How does a binder grip a surface made largely of β-strands, where acids, bases and small polar side chains leave little hydrophobic area to bury? That is the problem posed by this site on LolA, the outer membrane lipoprotein carrier protein, from Spirochaetota. The binder is a nanobody with three variable loops, CDR1 to CDR3. All structures and effects on binding here are predicted by a model, not measured at the bench.

Target sequence: MKISRKAAFLQIILLIIMMLNSDASAFRFDFTTVSDIVDNIKKRFSKIDSYQANFTIVSEKMGKTKQQTGIIRYKADNKLSIEFTQPYGQKIVSNGRMMWIYIPSMNVVAEQDLNPDSGIFSPGTKSGLNWLFSKYHYRFDSKDQPAAQEDGTKEYTLFLKQKESRRGFRKLKLWVTEKYFIVRARGETTSGKTIDITFSNLKIDAGLSNSMFKFDIPARARVIKNPMIAEE

Starting nanobody: QVKLQESGGGLVQPGESLTLSCAVSVRTFRITLIGWYRQAPGKQREMVASIYDDGLAVYLDSVKGRFTVSRDNTKNTVKLQMNSLKPEDTAIYYCNAILRSRYVSDTYWGQGTQVTVSS

Numbering runs sequentially along each chain, with no antibody scheme. Every change is made in the binder, and each mutant is built from and compared with the current lead, initially the starting nanobody.

Q: What follows from V to M at position 58 in CDR2, with T to N at position 107 in CDR3?

A: Predicted binding is weaker, so the lead stays. Binder V58 rests against target V58 and T65, while binder T107 hydrogen bonds to target S200 and, by a backbone bond, N201. The mutant cannot be placed reliably, and either change could be responsible.

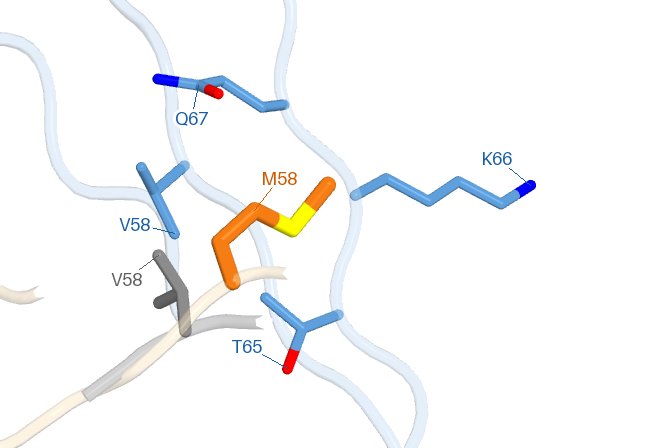
V to M at position 58 near target V58, T65, K66 and Q67, with the old side chain gray, the new one orange and target residues blue. The close-ups each come from a single predicted structure, whose polar contacts are dashed; a bond that most other predictions lack is treated as absent in the text.

Q: What does S to G at position 101 in CDR3 do?

A: Predicted binding is much stronger, and this mutant becomes the current lead. The serine only grazes target T153, and the glycine only grazes target T177. Elsewhere, binder Y103 gains a backbone hydrogen bond to target T177, and binder T28 and R100 settle against target D151 and E155 respectively, although binder S105 loses its bond to the backbone of target F199. Glycine's backbone freedom may let the loop fit better.

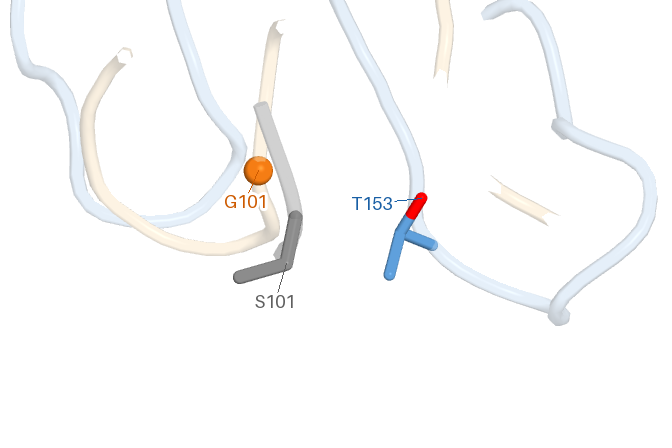
S to G at position 101, beside target T153.

Q: How does a mutant fare with L to F at position 56 and V to Q at position 58 in CDR2, plus R to E at position 100 in CDR3?

A: It comes out far behind in the prediction, with no dependable placement, and is dropped. In the lead, binder L56 brushes target V58, binder V58 lies against target V58, T65 and K66, and binder R100 forms a salt bridge with target E155. Facing that acid with another acid is a plausible cause, though the CDR2 changes may contribute.

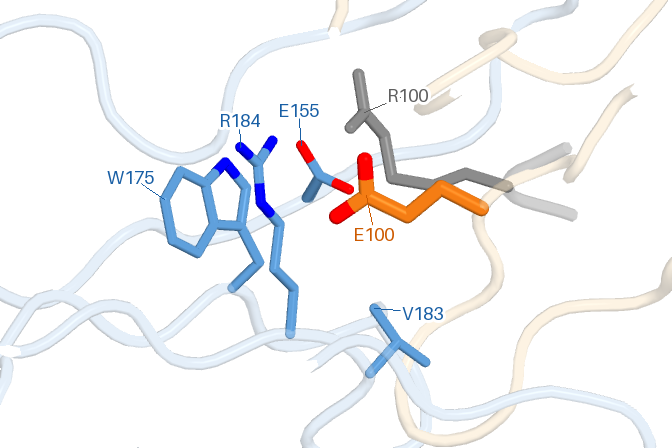
R to E at position 100, overlaid on the lead's pose near target E155, W175, V183 and R184.

Q: What about R to L at position 30 and L to R at position 33 in CDR1, with D to L at position 54 in CDR2?

A: The set is predicted to be very harmful and is not kept. Binder R30's hydrogen bond to target Q149, L33's packing against target T56 and D54's salt bridge to target R186 all disappear. The nanobody sits differently: its R33 pairs with target E60, its L54 meets target F159, K171, L172 and E188, and its L30 has no consistent partner. These new contacts apparently cannot replace the old ones.

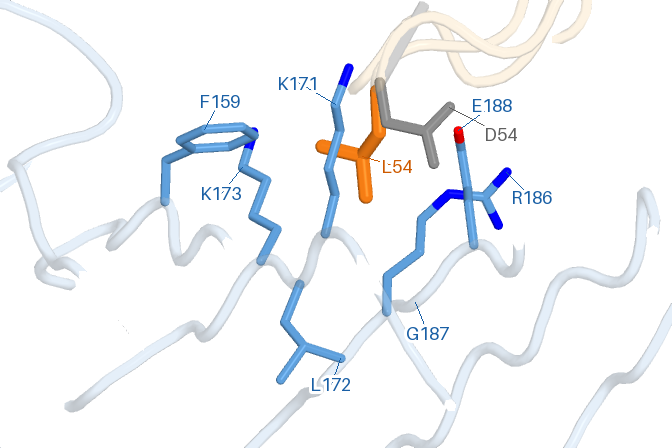
D to L at position 54, with the lead overlaid on the mutant's pose near target F159, K171, L172, R186 and E188.

Q: What comes of T to N at position 28 and T to I at position 32 in CDR1, with D to N at position 106 in CDR3?

A: Predicted binding is about the same, and the lead stands. Binder T28 packs against target D151 and binder T32 against target R184, but their replacements make only glancing contact. Binder position 106 skims target S200 and N201 either way. The lost packing seems dispensable or is offset elsewhere.

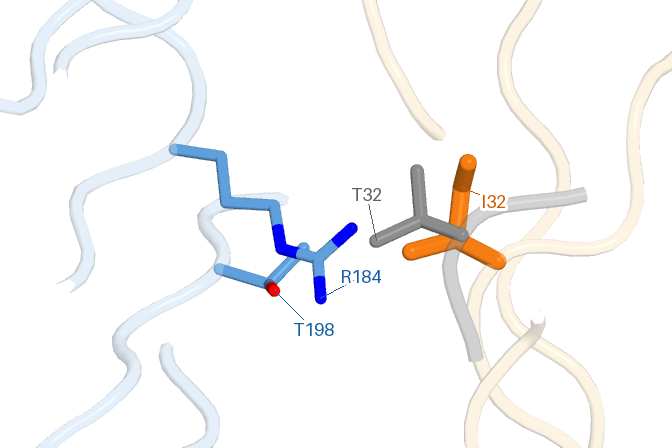
T to I at position 32, beside target R184 and T198.

Q: What is the effect of T to K at position 28, with S to L at position 105 in CDR3?

A: Predicted binding is much weaker, and both are discarded. Binder T28 lies against target D151, while binder S105 fits against target S200 and bonds backbone to backbone with target N201. Leucine may crowd that close approach, but with no trustworthy structure for the mutant, the lysine cannot be cleared.

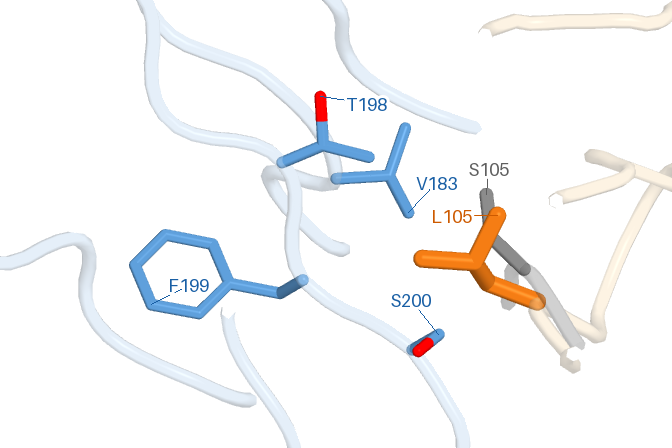
S to L at position 105, overlaid on the lead's pose near target V183, T198, F199 and S200.

Q: How does L to I at position 33 fare alongside D to N at position 106?

A: The pair comes out ahead in the prediction, and both enter the current lead. Binder I33 keeps leucine's contact with target T56 and adds target T198, while position 106 stays peripheral. Binder T28 loses its packing with target D151, as does binder Y52 with target R184 and D196. Isoleucine's branching may suit the two threonines, although neither change is tested alone.

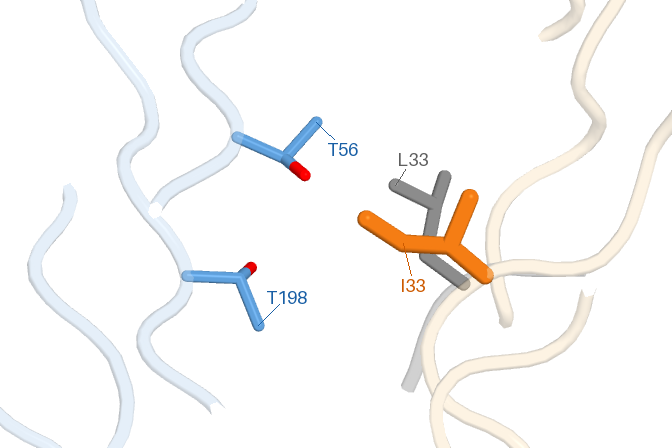
L to I at position 33, beside target T56 and T198.

Q: What happens with I to F at position 33 and T to N at position 107?

A: Together they are predicted to be harmful, so neither stays. Binder F33 contacts target T56 but not T198, which binder T32 picks up. Binder N107 keeps the backbone bond to target N201 but loses threonine's hydrogen bond to target S200. Either loss could explain the decline.

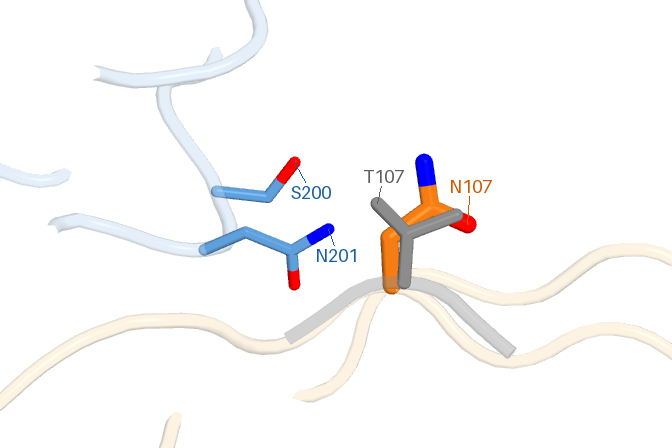
T to N at position 107, beside target S200 and N201.

Q: What does Y to E at position 103 in CDR3 do?

A: It is predicted to be harmless, but is not adopted. Glutamate keeps the backbone hydrogen bond to target T177 and the packing against target K179, giving up target E178. Binder R30 also gains a salt bridge to target D151. The aromatic ring appears unnecessary.

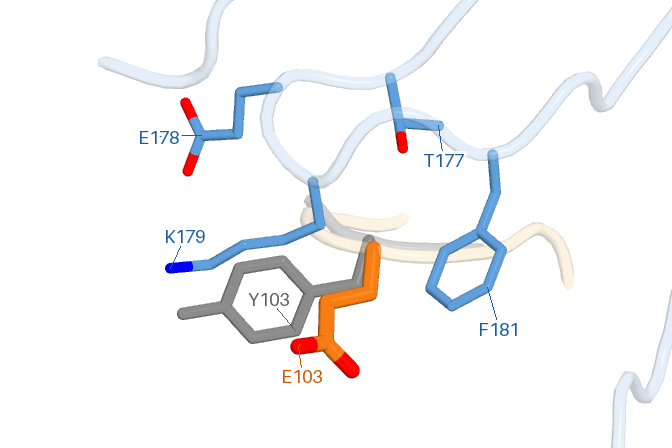
Y to E at position 103, among target T177, E178, K179 and F181.

Q: Within CDR3, what follows from I to P at position 98 and R to N at position 100?

A: The mutant falls far behind in the prediction and is set aside. The changes remove binder I98, which rests on target T198, and the charge that pairs with target E155. Proline may also distort the loop, but no clear binding arrangement emerges to separate these possibilities.

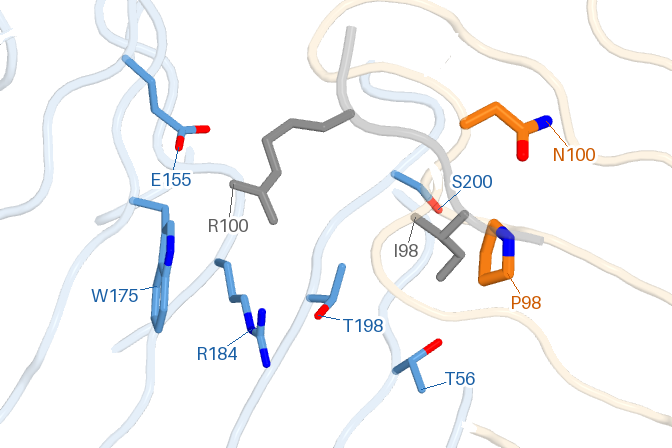
I to P at position 98 and R to N at position 100, overlaid on the lead's pose near target E155, R184 and T198.

Q: What about N to E at position 106 with T to H at position 107?

A: Predicted binding is weaker, and the lead is unchanged. Binder E106 still only skims target S200 and N201, and binder H107 makes hydrogen bonds to both, as threonine does. The contacts do not explain this result.

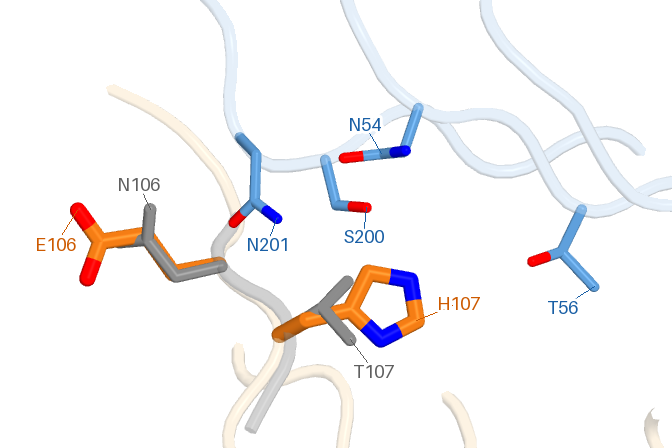
N to E at position 106 and T to H at position 107, near target N54, T56, S200 and N201.

Q: What does R to D at position 100 do on its own?

A: It is predicted to be very harmful, so arginine stays. The packing and salt bridge with target E155 give way to two neighbouring negative charges, and binder R30 now lies near the similarly charged target R184. Trading attraction for repulsion probably accounts for the drop, consistent with the earlier mutant carrying glutamate here.

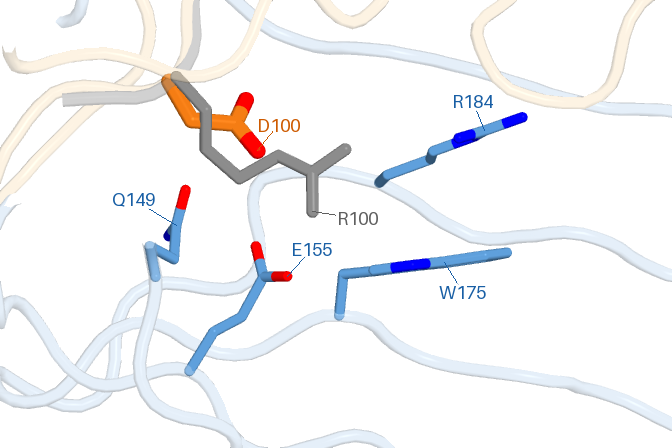
R to D at position 100, near target Q149, E155, W175 and R184.

Q: How does R to K at position 27 in CDR1 fare?

A: It comes out level in the prediction and is not carried forward. The arginine has no lasting partner, and the lysine merely brushes target E150. Keeping the charge at such a peripheral position presumably disturbs little.

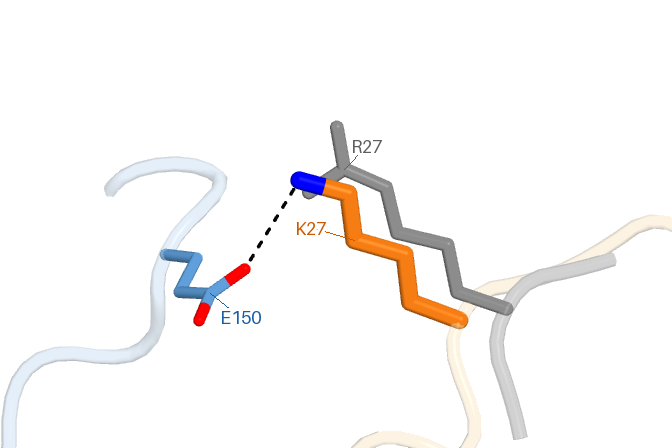
R to K at position 27, beside target E150.

Q: What is the effect of R to H at position 100?

A: Predicted binding is weaker, and the lead holds. Histidine still lies against target E155 and hydrogen bonds to it, but the salt bridge is gone, as is binder R102's packing against target T153. A mostly neutral side chain landing between arginine and aspartate suggests that positive charge matters here.

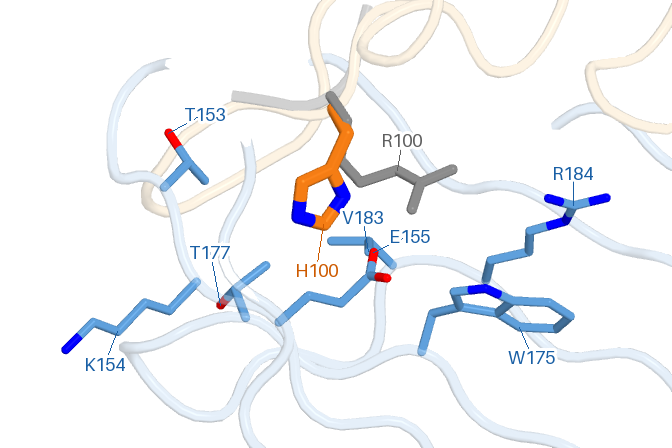
R to H at position 100, with target residues including T153, E155, W175 and R184.

Q: What comes of T to I at position 32, Y to L at position 52 and V to E at position 104, one in each loop?

A: The combination is predicted to be helpful, and all three join the current lead. Binder I32 packs against target T198 as well as R184, and binder L52 against target D196 as well as V58. Binder E104 gives up valine's contacts with target F181 and L202.

Nearby, binder L56 settles against target E60 and T65, and binder A57 gains a backbone hydrogen bond to target T65. Some contacts lapse, including binder I33 with target T198. A better seating of CDR2 may outweigh the losses, but no single change can be credited.

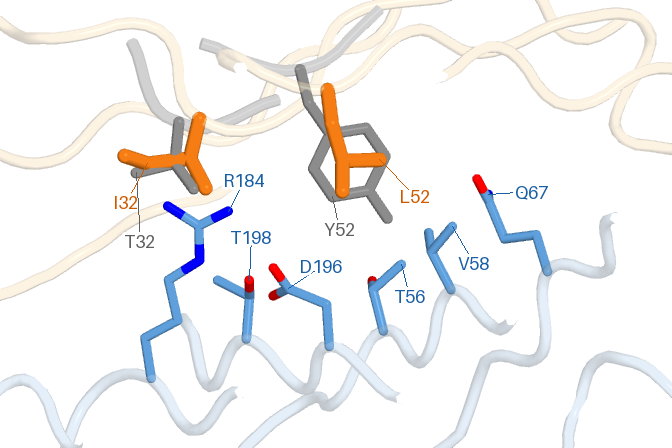
Y to L at position 52 and T to I at position 32, near target V58, R184, D196 and T198.

Q: Within CDR1, what follows from F to N at position 29 and I to E at position 32?

A: This mutant comes out behind in the prediction and is dropped. Binder F29 only grazes target D151, whereas N29 hydrogen bonds to target E150, which also gains a salt bridge from binder R27. However, binder E32 loses isoleucine's close packing against target R184 and T198, which may be worth more than the new polar contacts.

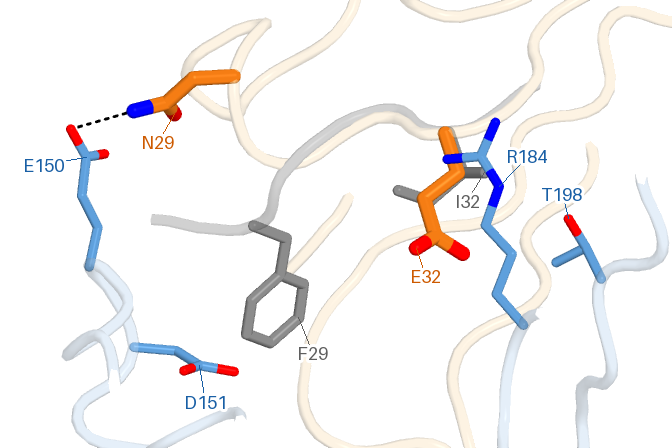
I to E at position 32 and F to N at position 29, near target E150, D151, R184 and T198.

Q: What does F to R at position 29 do?

A: Predicted binding is essentially unchanged, and the lead remains. Like phenylalanine, arginine scarcely reaches target D151 and forms no salt bridge with it. An opposite charge nearby is apparently not enough.

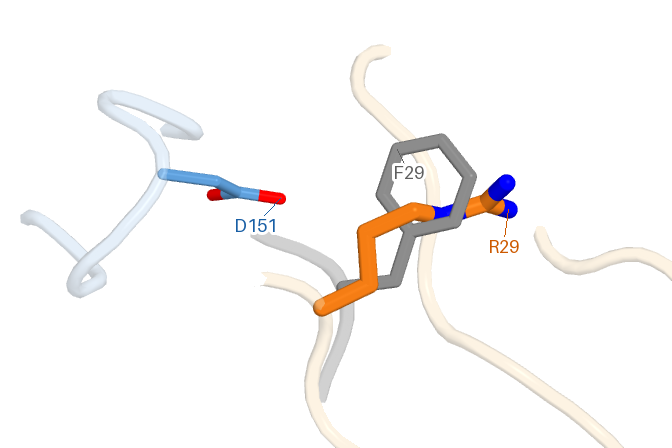
F to R at position 29, beside target D151.

The best design overall carries I32, I33, L52, G101, E104 and N106. Its predicted binding is much stronger than the starting nanobody's, and its interface is modelled with confidence.

Final nanobody: QVKLQESGGGLVQPGESLTLSCAVSVRTFRIIIIGWYRQAPGKQREMVASILDDGLAVYLDSVKGRFTVSRDNTKNTVKLQMNSLKPEDTAIYYCNAILRGRYESNTYWGQGTQVTVSS

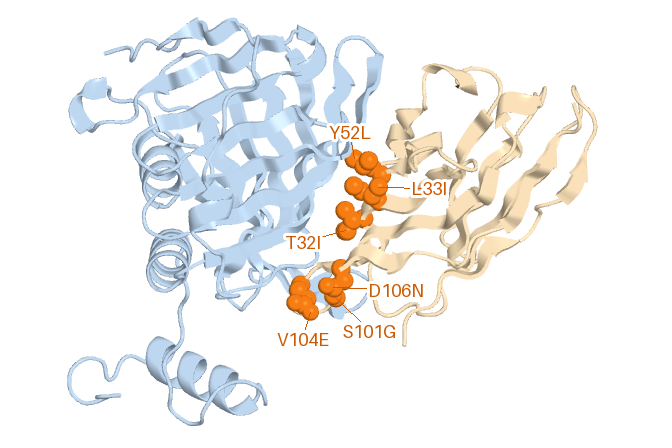
The final complex, with the target pale blue, the binder pale orange and side chains that differ from the start as orange spheres.

For this target, the predictions favor charges matched patch by patch. The clearest case is binder R100 against target E155, since every mutant replacing it falls behind. In the final model, binder R30 also pairs with target E155, binder R102 with target E178, and binder D53 and D54 with the basic patch of target R184 and R186.

Between these charges, the predictions favor medium-sized aliphatic side chains at binder positions 32, 33, 52, 56, 58 and 98, lying across the target's strands, although that evidence comes from combined changes. In CDR3 they favor glycine at 101, a large gain on its own, and small hydroxyl-bearing residues at 105 and 107 beside target S200 and N201. Binder positions 27, 29 and 103 tolerate the single changes tried.

The predictions argue most firmly against an acid at binder position 100. Less directly, they caution against proline at 98, bulkier residues at 105 or 107, and charges in the packing positions 32 and 33.